Side-chain preferences of a minibinder against a clostridial DUF6673 domain-containing protein

The most distinctive residue of this site on the DUF6673 domain-containing protein from Clostridia was a helical arginine, which paired with a binder aspartate while also lying against a proline and a valine. Every structure and binding change here was computed from predicted interfaces, and none was measured.

Target sequence: MMKDDLTIWHIHGLELPLDIEEADTVEKYEAALAQLEQDVPEDKSAGAAAYIRAYCKAFRTFYDTLFGEGTAEQIFSGIPDHARRYTAVYGEFLTFVAKQAAQSQAESMQLKKKYLPKGGRR

Starting minibinder, 93 residues: SRREREREIQRLLRQIRASDDPVDAMALALRIVKIVREADGAEPPDTRLVYSASFRDREGDRYTFTVILDRRPRGDRGLVLLFFERRLSPRRQ

Predicted structure:
Amino acid sequence: MMKDDLTIWHIHGLELPLDIEEADTVEKYEAALAQLEQDVPEDKSAGAAAYIRAYCKAFRTFYDTLFGEGTAEQIFSGIPDHARRYTAVYGEFLTFVAKQAAQSQAESMQLKKKYLPKGGRR
Amino acid sequence: SRREREREIQRLLRQIRASDDPVDAMALALRIVKIVREADGAEPPDTRLVYSASFRDREGDRYTFTVILDRRPRGDRGLVLLFFERRLSPRRQ
């Protein structure tokens, strides 16, 4: 039960599955992150409004790449292009990933202790 | 080269520490993620790199950004994680 909750990202009433122990998921995550790095603007020369729109669009692309087309529209329904609100949502996503990664590591260590007594140091 | 990458990462971390805007800091953190990800194949197996920086925005909220490369043994690609923590100021709590 707790494991199923840790592989589901709960955001704005949505339930978005992401399991970092699946190879296809890791590939999508790496692709989405690489695209996000490329898409987030490096300068504000086009003006503040253009920067904000490009910043928010970069994150919408990230979620659609990771979870499927149309996902960002659901996450940000009723939310304007607002850079700090988009940053906050991404922070929640990163917390979700971090919790899952920590749980996965703890479970791997537990299995090693159960099946490989005194097999090695930590 | 590795030395040049480390110098650039440290420069970016200093800019994050000098930030007062989490949007700007996020963009800088993502540039660090890119450098770390692109260097993954050059790192030895069993490598764990951790880069972290904190700042406060103008409203007093504290932000901490952490980039981790956790390269597993024997040929696996490393996993790059970005961690982001926001702690609200006492006034906003």

That arginine was target Arg84, met by binder Asp21, Pro22 and Val23. Along the binder's second helix, Asp24 paired with target Lys44, Met26 lay against target Tyr90, Leu30 against target Leu36 and Val40, and Val33 against target Leu33. Binder Lys34 and Arg37 both reached target Glu37. From the binder's third strand, Leu82, Phe83 and Phe84 covered the target helix from Tyr90 to Ala98. Each mutant was compared with the parent, meaning the best binder up to that point.

1. Arg37 to Met, in the second helix, rendered the binder less potent than the parent in the prediction. Arginine had formed a salt bridge with target Glu37 and rested on target Ala34, whereas methionine lay against target Glu30 with no charge to offer it. Binder Asp57 gained a salt bridge to target Arg84, which apparently did not compensate.

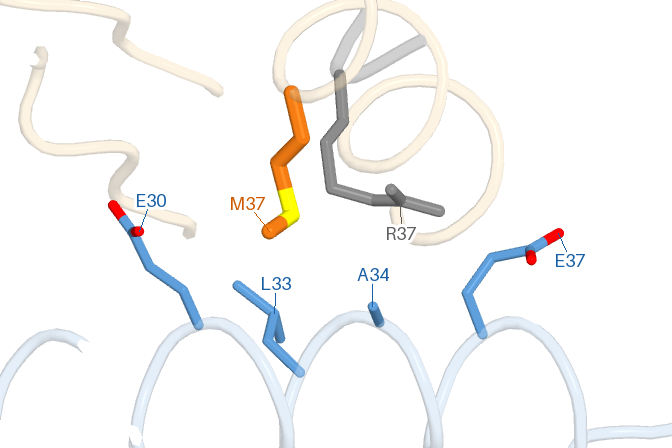
Arg37 to Met beside target Glu30, Leu33, Ala34 and Glu37, with the old side chain gray, the new one orange and target residues blue. Here and below, any dashes link polar atoms that lie close in one sampled model; a bond that most other predictions lack is treated as absent in the text.

2. The computed verdict on Arg37 to Val was greatly reduced binding. Valine lost the salt bridge and only grazed target Glu30. Binder Leu30 also left target Val40, and binder Asp40 came near the like charge of target Glu30, although binder Lys34 and Asp57 gained salt bridges. Together with the methionine result, this suggested that position 37 needed both reach and positive charge.

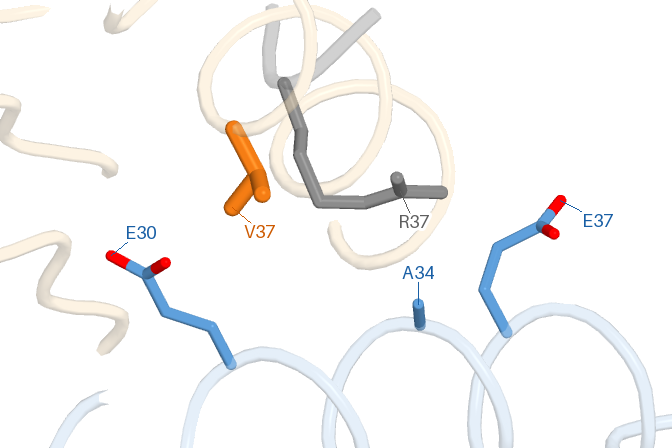
Arg37 to Val, with target Glu30, Ala34 and Glu37.

3. The binder's second helix was changed by Lys34 to Thr, and what followed for predicted binding was essentially no net effect. Lysine had leaned on target Glu37, while threonine hydrogen-bonded to it, including through backbone. Binder Met26 and Phe84 gained packing as Leu82 and Phe83 lost some, so the changes may have cancelled. The parent kept Lys34.

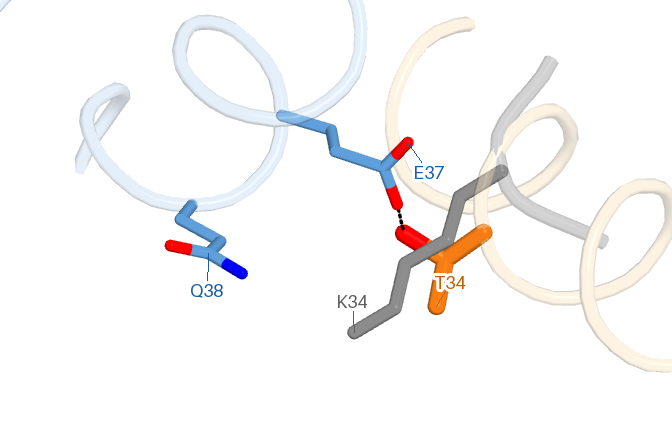
Lys34 to Thr, with target Glu37 and Gln38.

4. In this binder, Phe84 to Val reduced modelled binding. From the third strand, the ring had covered target Gly91, where the absence of a side chain leaves room on the helix surface. Valine contacted target Leu94 instead, and was probably too short to fill the space that the ring had occupied.

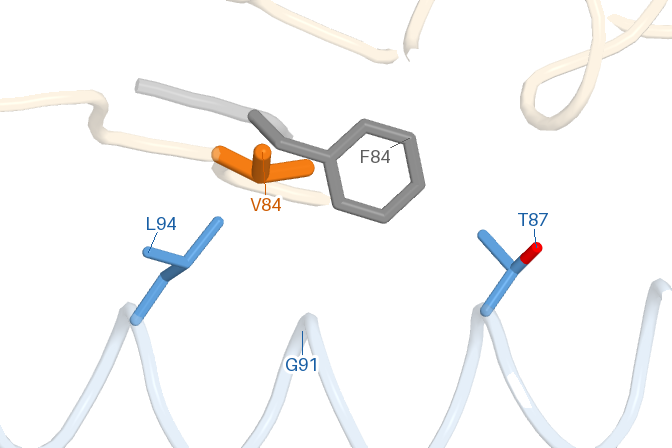
Phe84 to Val, with target Thr87, Gly91 and Leu94.

5. Val33 to Gln, in the second helix, was predicted to make the binder more potent than the parent. Hydrophobic contact with target Leu33 gave way to a hydrogen bond with target Glu37, whose carboxylate is a good acceptor for an amide. Binder Met26 also gained target Thr87, while binder Leu82 lost target Tyr90. The hydrogen bond, the repacking or both could have helped. Gln33 was carried forward.

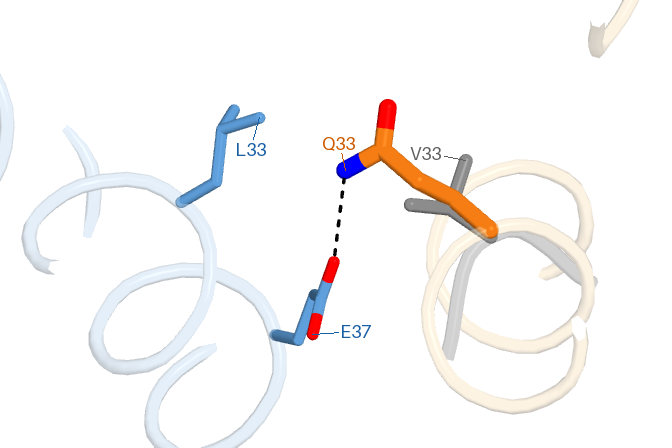
Val33 to Gln, with target Leu33 and Glu37.

6. For Asp57 to Trp, Arg77 to Tyr and Val80 to Phe together, the computed verdict was much weaker binding. On the first strand, tryptophan turned a faint contact with target Arg84 into a backbone hydrogen bond and packing against target Arg84, Thr87 and Ala88. In the loop, however, Tyr77 gave up a salt bridge to target Glu30 and only brushed target Ile20 and Val26, while Phe80 hardly reached target Leu33. Lost charge pairing or excess bulk may have been responsible, but no substitution was tested alone.

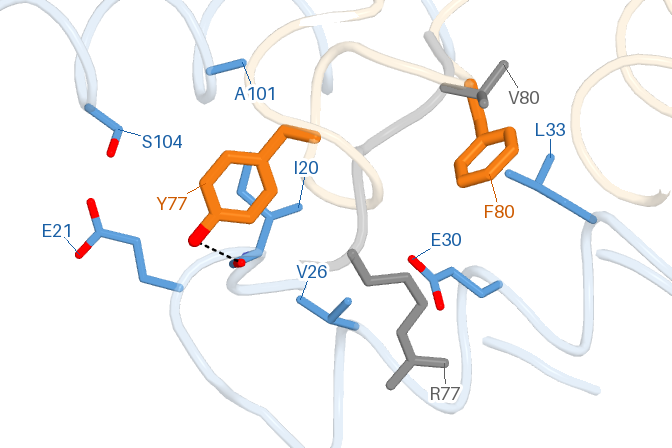
Arg77 to Tyr and Val80 to Phe, with the old binder laid onto the new pose near target Ile20, Val26, Glu30 and Leu33.

7. The third strand was changed by Phe84 to Met, and the predicted consequence was enhanced binding. The side chain's contact moved from target Gly91 to target Thr87, one helical turn away. Methionine is long, unbranched and flexible, so it plausibly settled there more easily than a rigid ring or a short valine. This mutant, with Gln33 and Met84, became the parent.

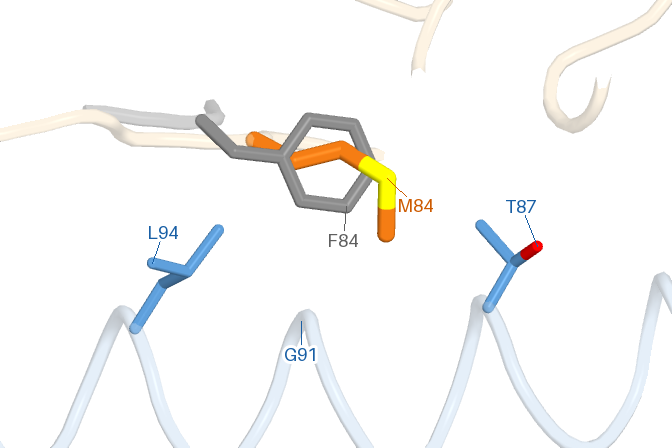
Phe84 to Met, with target Thr87, Gly91 and Leu94.

8. In this parent, combining Met26 to Leu, Asp57 to Tyr and Arg72 to Val sharply reduced predicted binding. Leucine kept methionine's contacts with target Thr87 and Tyr90 and added target Phe59. Tyrosine lay against target Arg84 but could not keep the salt bridge that Asp57 made in the parent, and Val72 lost a faint loop contact with target Gln105. Despite added packing from binder Gln33 and Leu79, binder Leu81 and Leu82 came off target Ala101 and Leu94. The missing charge and the loosened packing were both plausible causes.

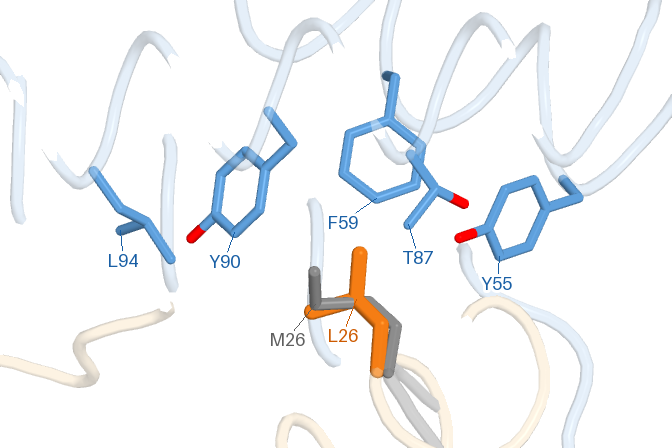
Met26 to Leu, with target Tyr55, Phe59, Thr87 and Tyr90.

9. Met26 to Phe left the modelled binder far less potent than the parent. The ring reached from the second helix to target Tyr55, Phe59 and Tyr90 but lost target Thr87, and binder Leu81 left target Ala101. Although an aromatic cluster can look like a natural home for phenylalanine, its rigid bulk may have altered how the binder sat, where methionine could bend to fit.

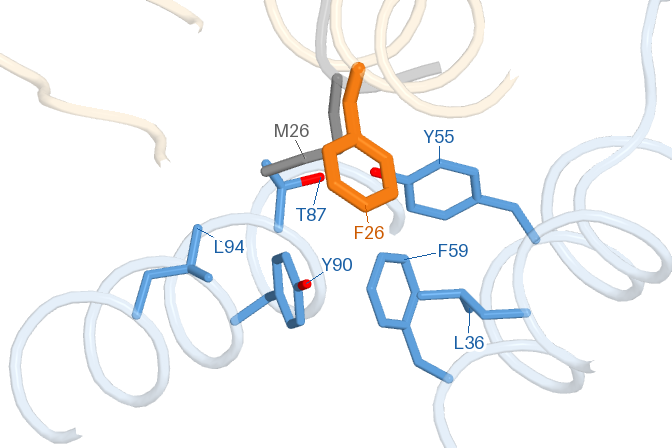
Met26 to Phe, with target Tyr55, Phe59, Thr87 and Tyr90.

10. The verdict on Ala27 to Pro, Arg77 to Gly and Met84 to Leu was reduced predicted binding. Proline sat against target Val40 and Glu42, where alanine had made only light contacts, but it lacks the backbone hydrogen that a helix normally uses. Binder position 77 had no stable contact before or after. Leu84 merely skimmed target Thr87 and Leu94, consistent with a preference for methionine there, though helix strain could equally have contributed.

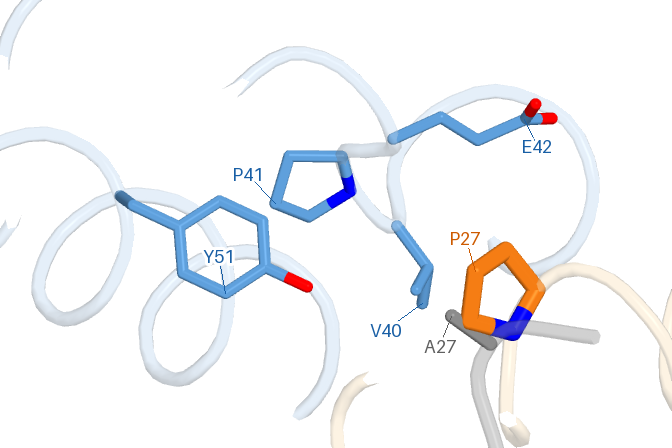
Ala27 to Pro, with target Val40, Pro41, Glu42 and Tyr51.

11. The binder received Val23 to Met, Arg72 to Gln and Arg74 to His, with little net effect on computed binding. Early in the second helix, methionine retained target Tyr55 and Ala83 and traded target Arg84 for Tyr51 and Ile52, seemingly an even exchange. In the loop, Gln72 stayed at the fringe of the interface, and position 74 had no lasting contact either way. The parent was retained.

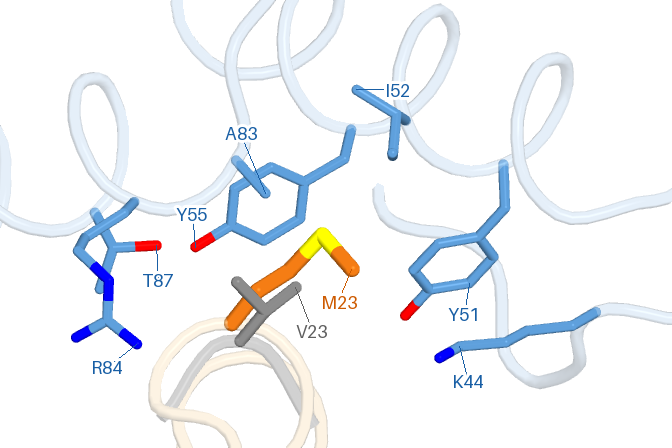
Val23 to Met, with target Tyr51, Ile52, Tyr55, Ala83 and Arg84.

12. In this binder, Gln33 to Lys lowered predicted binding. The hydrogen bond to target Glu37 became a salt bridge, so the contacts alone did not explain the loss. One possibility was that, with binder Lys34 and Arg37 already nearby, another positive charge cost more in repulsion and lost hydration than it returned.

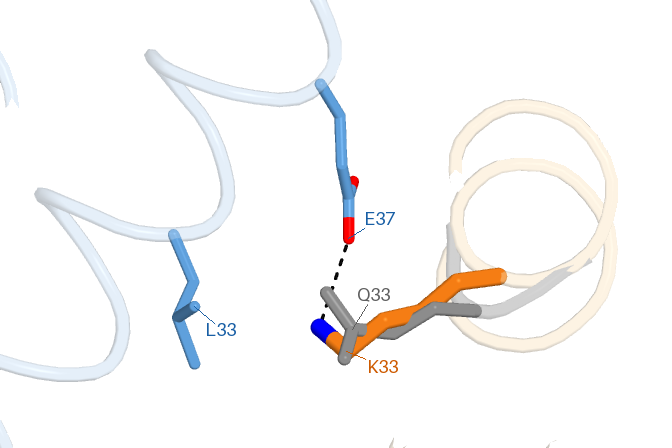
Gln33 to Lys, with target Leu33 and Glu37.

13. Arg72 to Ala was expected to leave the binder about as potent as the parent. This loop arginine had only brushed target Gln105, and alanine made no persistent contact, so there was probably little to lose. The substitution was not kept.

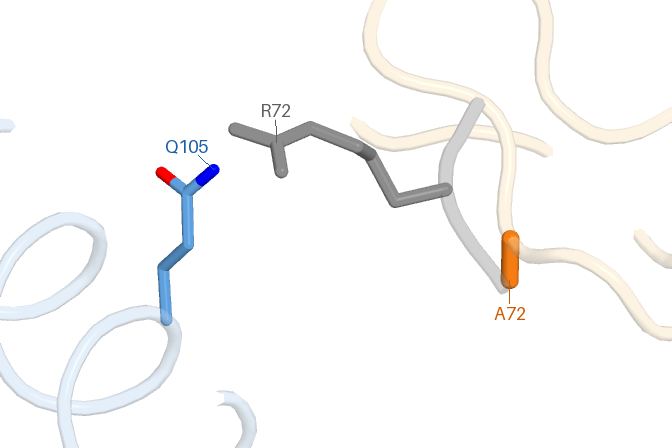
Arg72 to Ala, with target Gln105.

14. On Asp24 to Asn, Arg31 to Lys and Arg77 to Asn, the modelled verdict was roughly unchanged binding. In the second helix, Asn24 replaced the salt bridge to target Lys44 with a hydrogen bond, and Lys31 drew back from target Glu42. Loop residue Asn77 just reached target Ile20. Binder Gln33 lost its hydrogen bond, but new packing by Gln33 and Arg37 against target Leu33, and by binder Leu79 against target Glu30, may have made up the difference. The parent stayed.

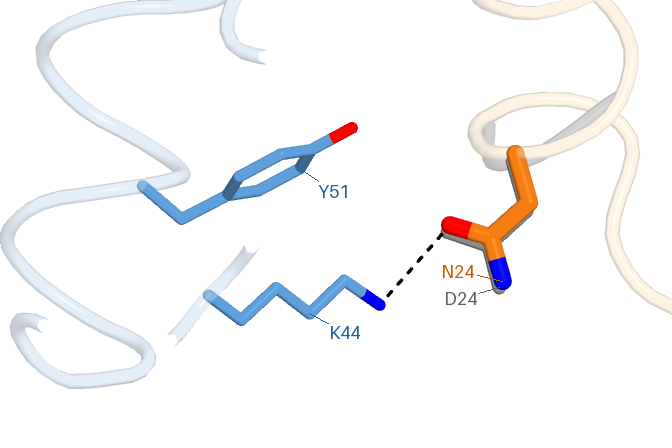
Asp24 to Asn, with target Lys44 and Tyr51.

15. The binder was changed by Asp40 to Arg, Asp76 to Leu and Phe83 to Ala, and what followed was stronger predicted binding. In the second helix, Asp40 had lacked a steady partner, whereas Arg40 formed a salt bridge with target Glu30, as binder Arg37 now did too. In the loop, Leu76 lightly touched target Ala101, while Leu81 left that residue and Leu79 gained target Tyr29. Ala83 surrendered the ring's packing against target Ala98. Better charge matching was an attractive explanation, but it was not isolated. All three substitutions were carried forward.

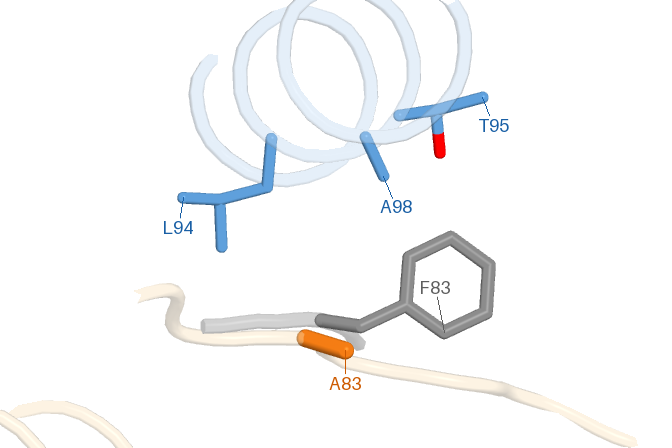
Phe83 to Ala, with target Leu94, Thr95 and Ala98.

16. In the new parent, Arg74 to Gly did not appreciably alter computed binding. The loop arginine had made a backbone hydrogen bond to target Gln105 but also sat near the like charge of target Lys112. Glycine only grazed that helix, so losing an attraction and a repulsion together may have balanced out. Arg74 remained.

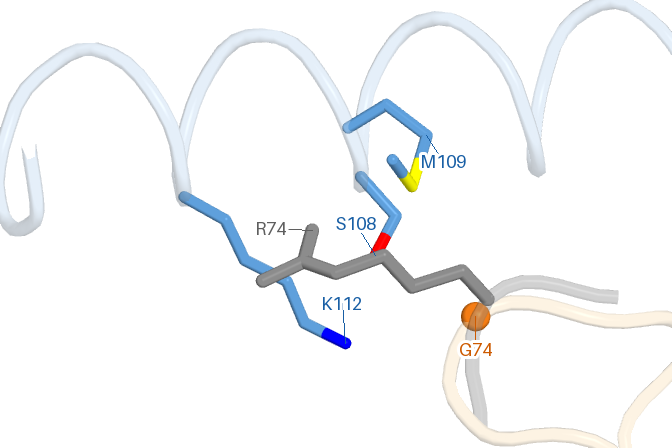
Arg74 to Gly, with target Ser108, Met109 and Lys112.

The best design overall was mutant 15, which carried Val33 to Gln, Asp40 to Arg, Asp76 to Leu, Phe83 to Ala and Phe84 to Met. Its predicted binding was far better than that of the starting design, and its interface was modelled with confidence.

Final sequence: SRREREREIQRLLRQIRASDDPVDAMALALRIQKIVREARGAEPPDTRLVYSASFRDREGDRYTFTVILDRRPRGLRGLVLLAMERRLSPRRQ

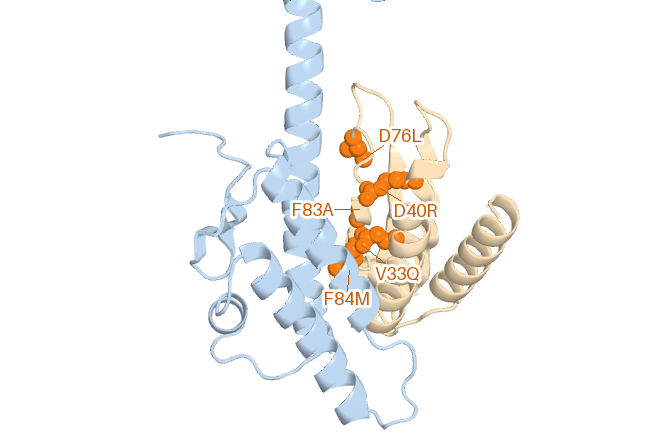
The whole final complex, with the target pale blue, the binder pale orange and side chains that differ from the start as orange spheres.

Against this target, the predictions favored a binder helix that matched the acidic patch of target Glu30 and Glu37. That meant arginine at binder position 37, a neutral hydrogen-bonding glutamine at 33 and, on the evidence of a combined mutant, arginine at 40. Flexible methionines were preferred at binder positions 26 and 84, around target Thr87 and Tyr90, with binder Val23, Leu30 and Leu82 supplying further hydrophobic contact. The best design also kept Asp21 and Asp57 facing target Arg84, and Asp24 facing target Lys44.

Binder positions 34, 72 and 74 tolerated the single substitutions tried, and 23, 24 and 31 tolerated conservative changes in combination. The predictions disfavored uncharged hydrophobic residues at 37, lysine at 33, phenylalanine at 26 and valine at 84. With less certainty, because these came in groups, they also argued against aromatics at 57, leucine at 84 and proline within the contact helix.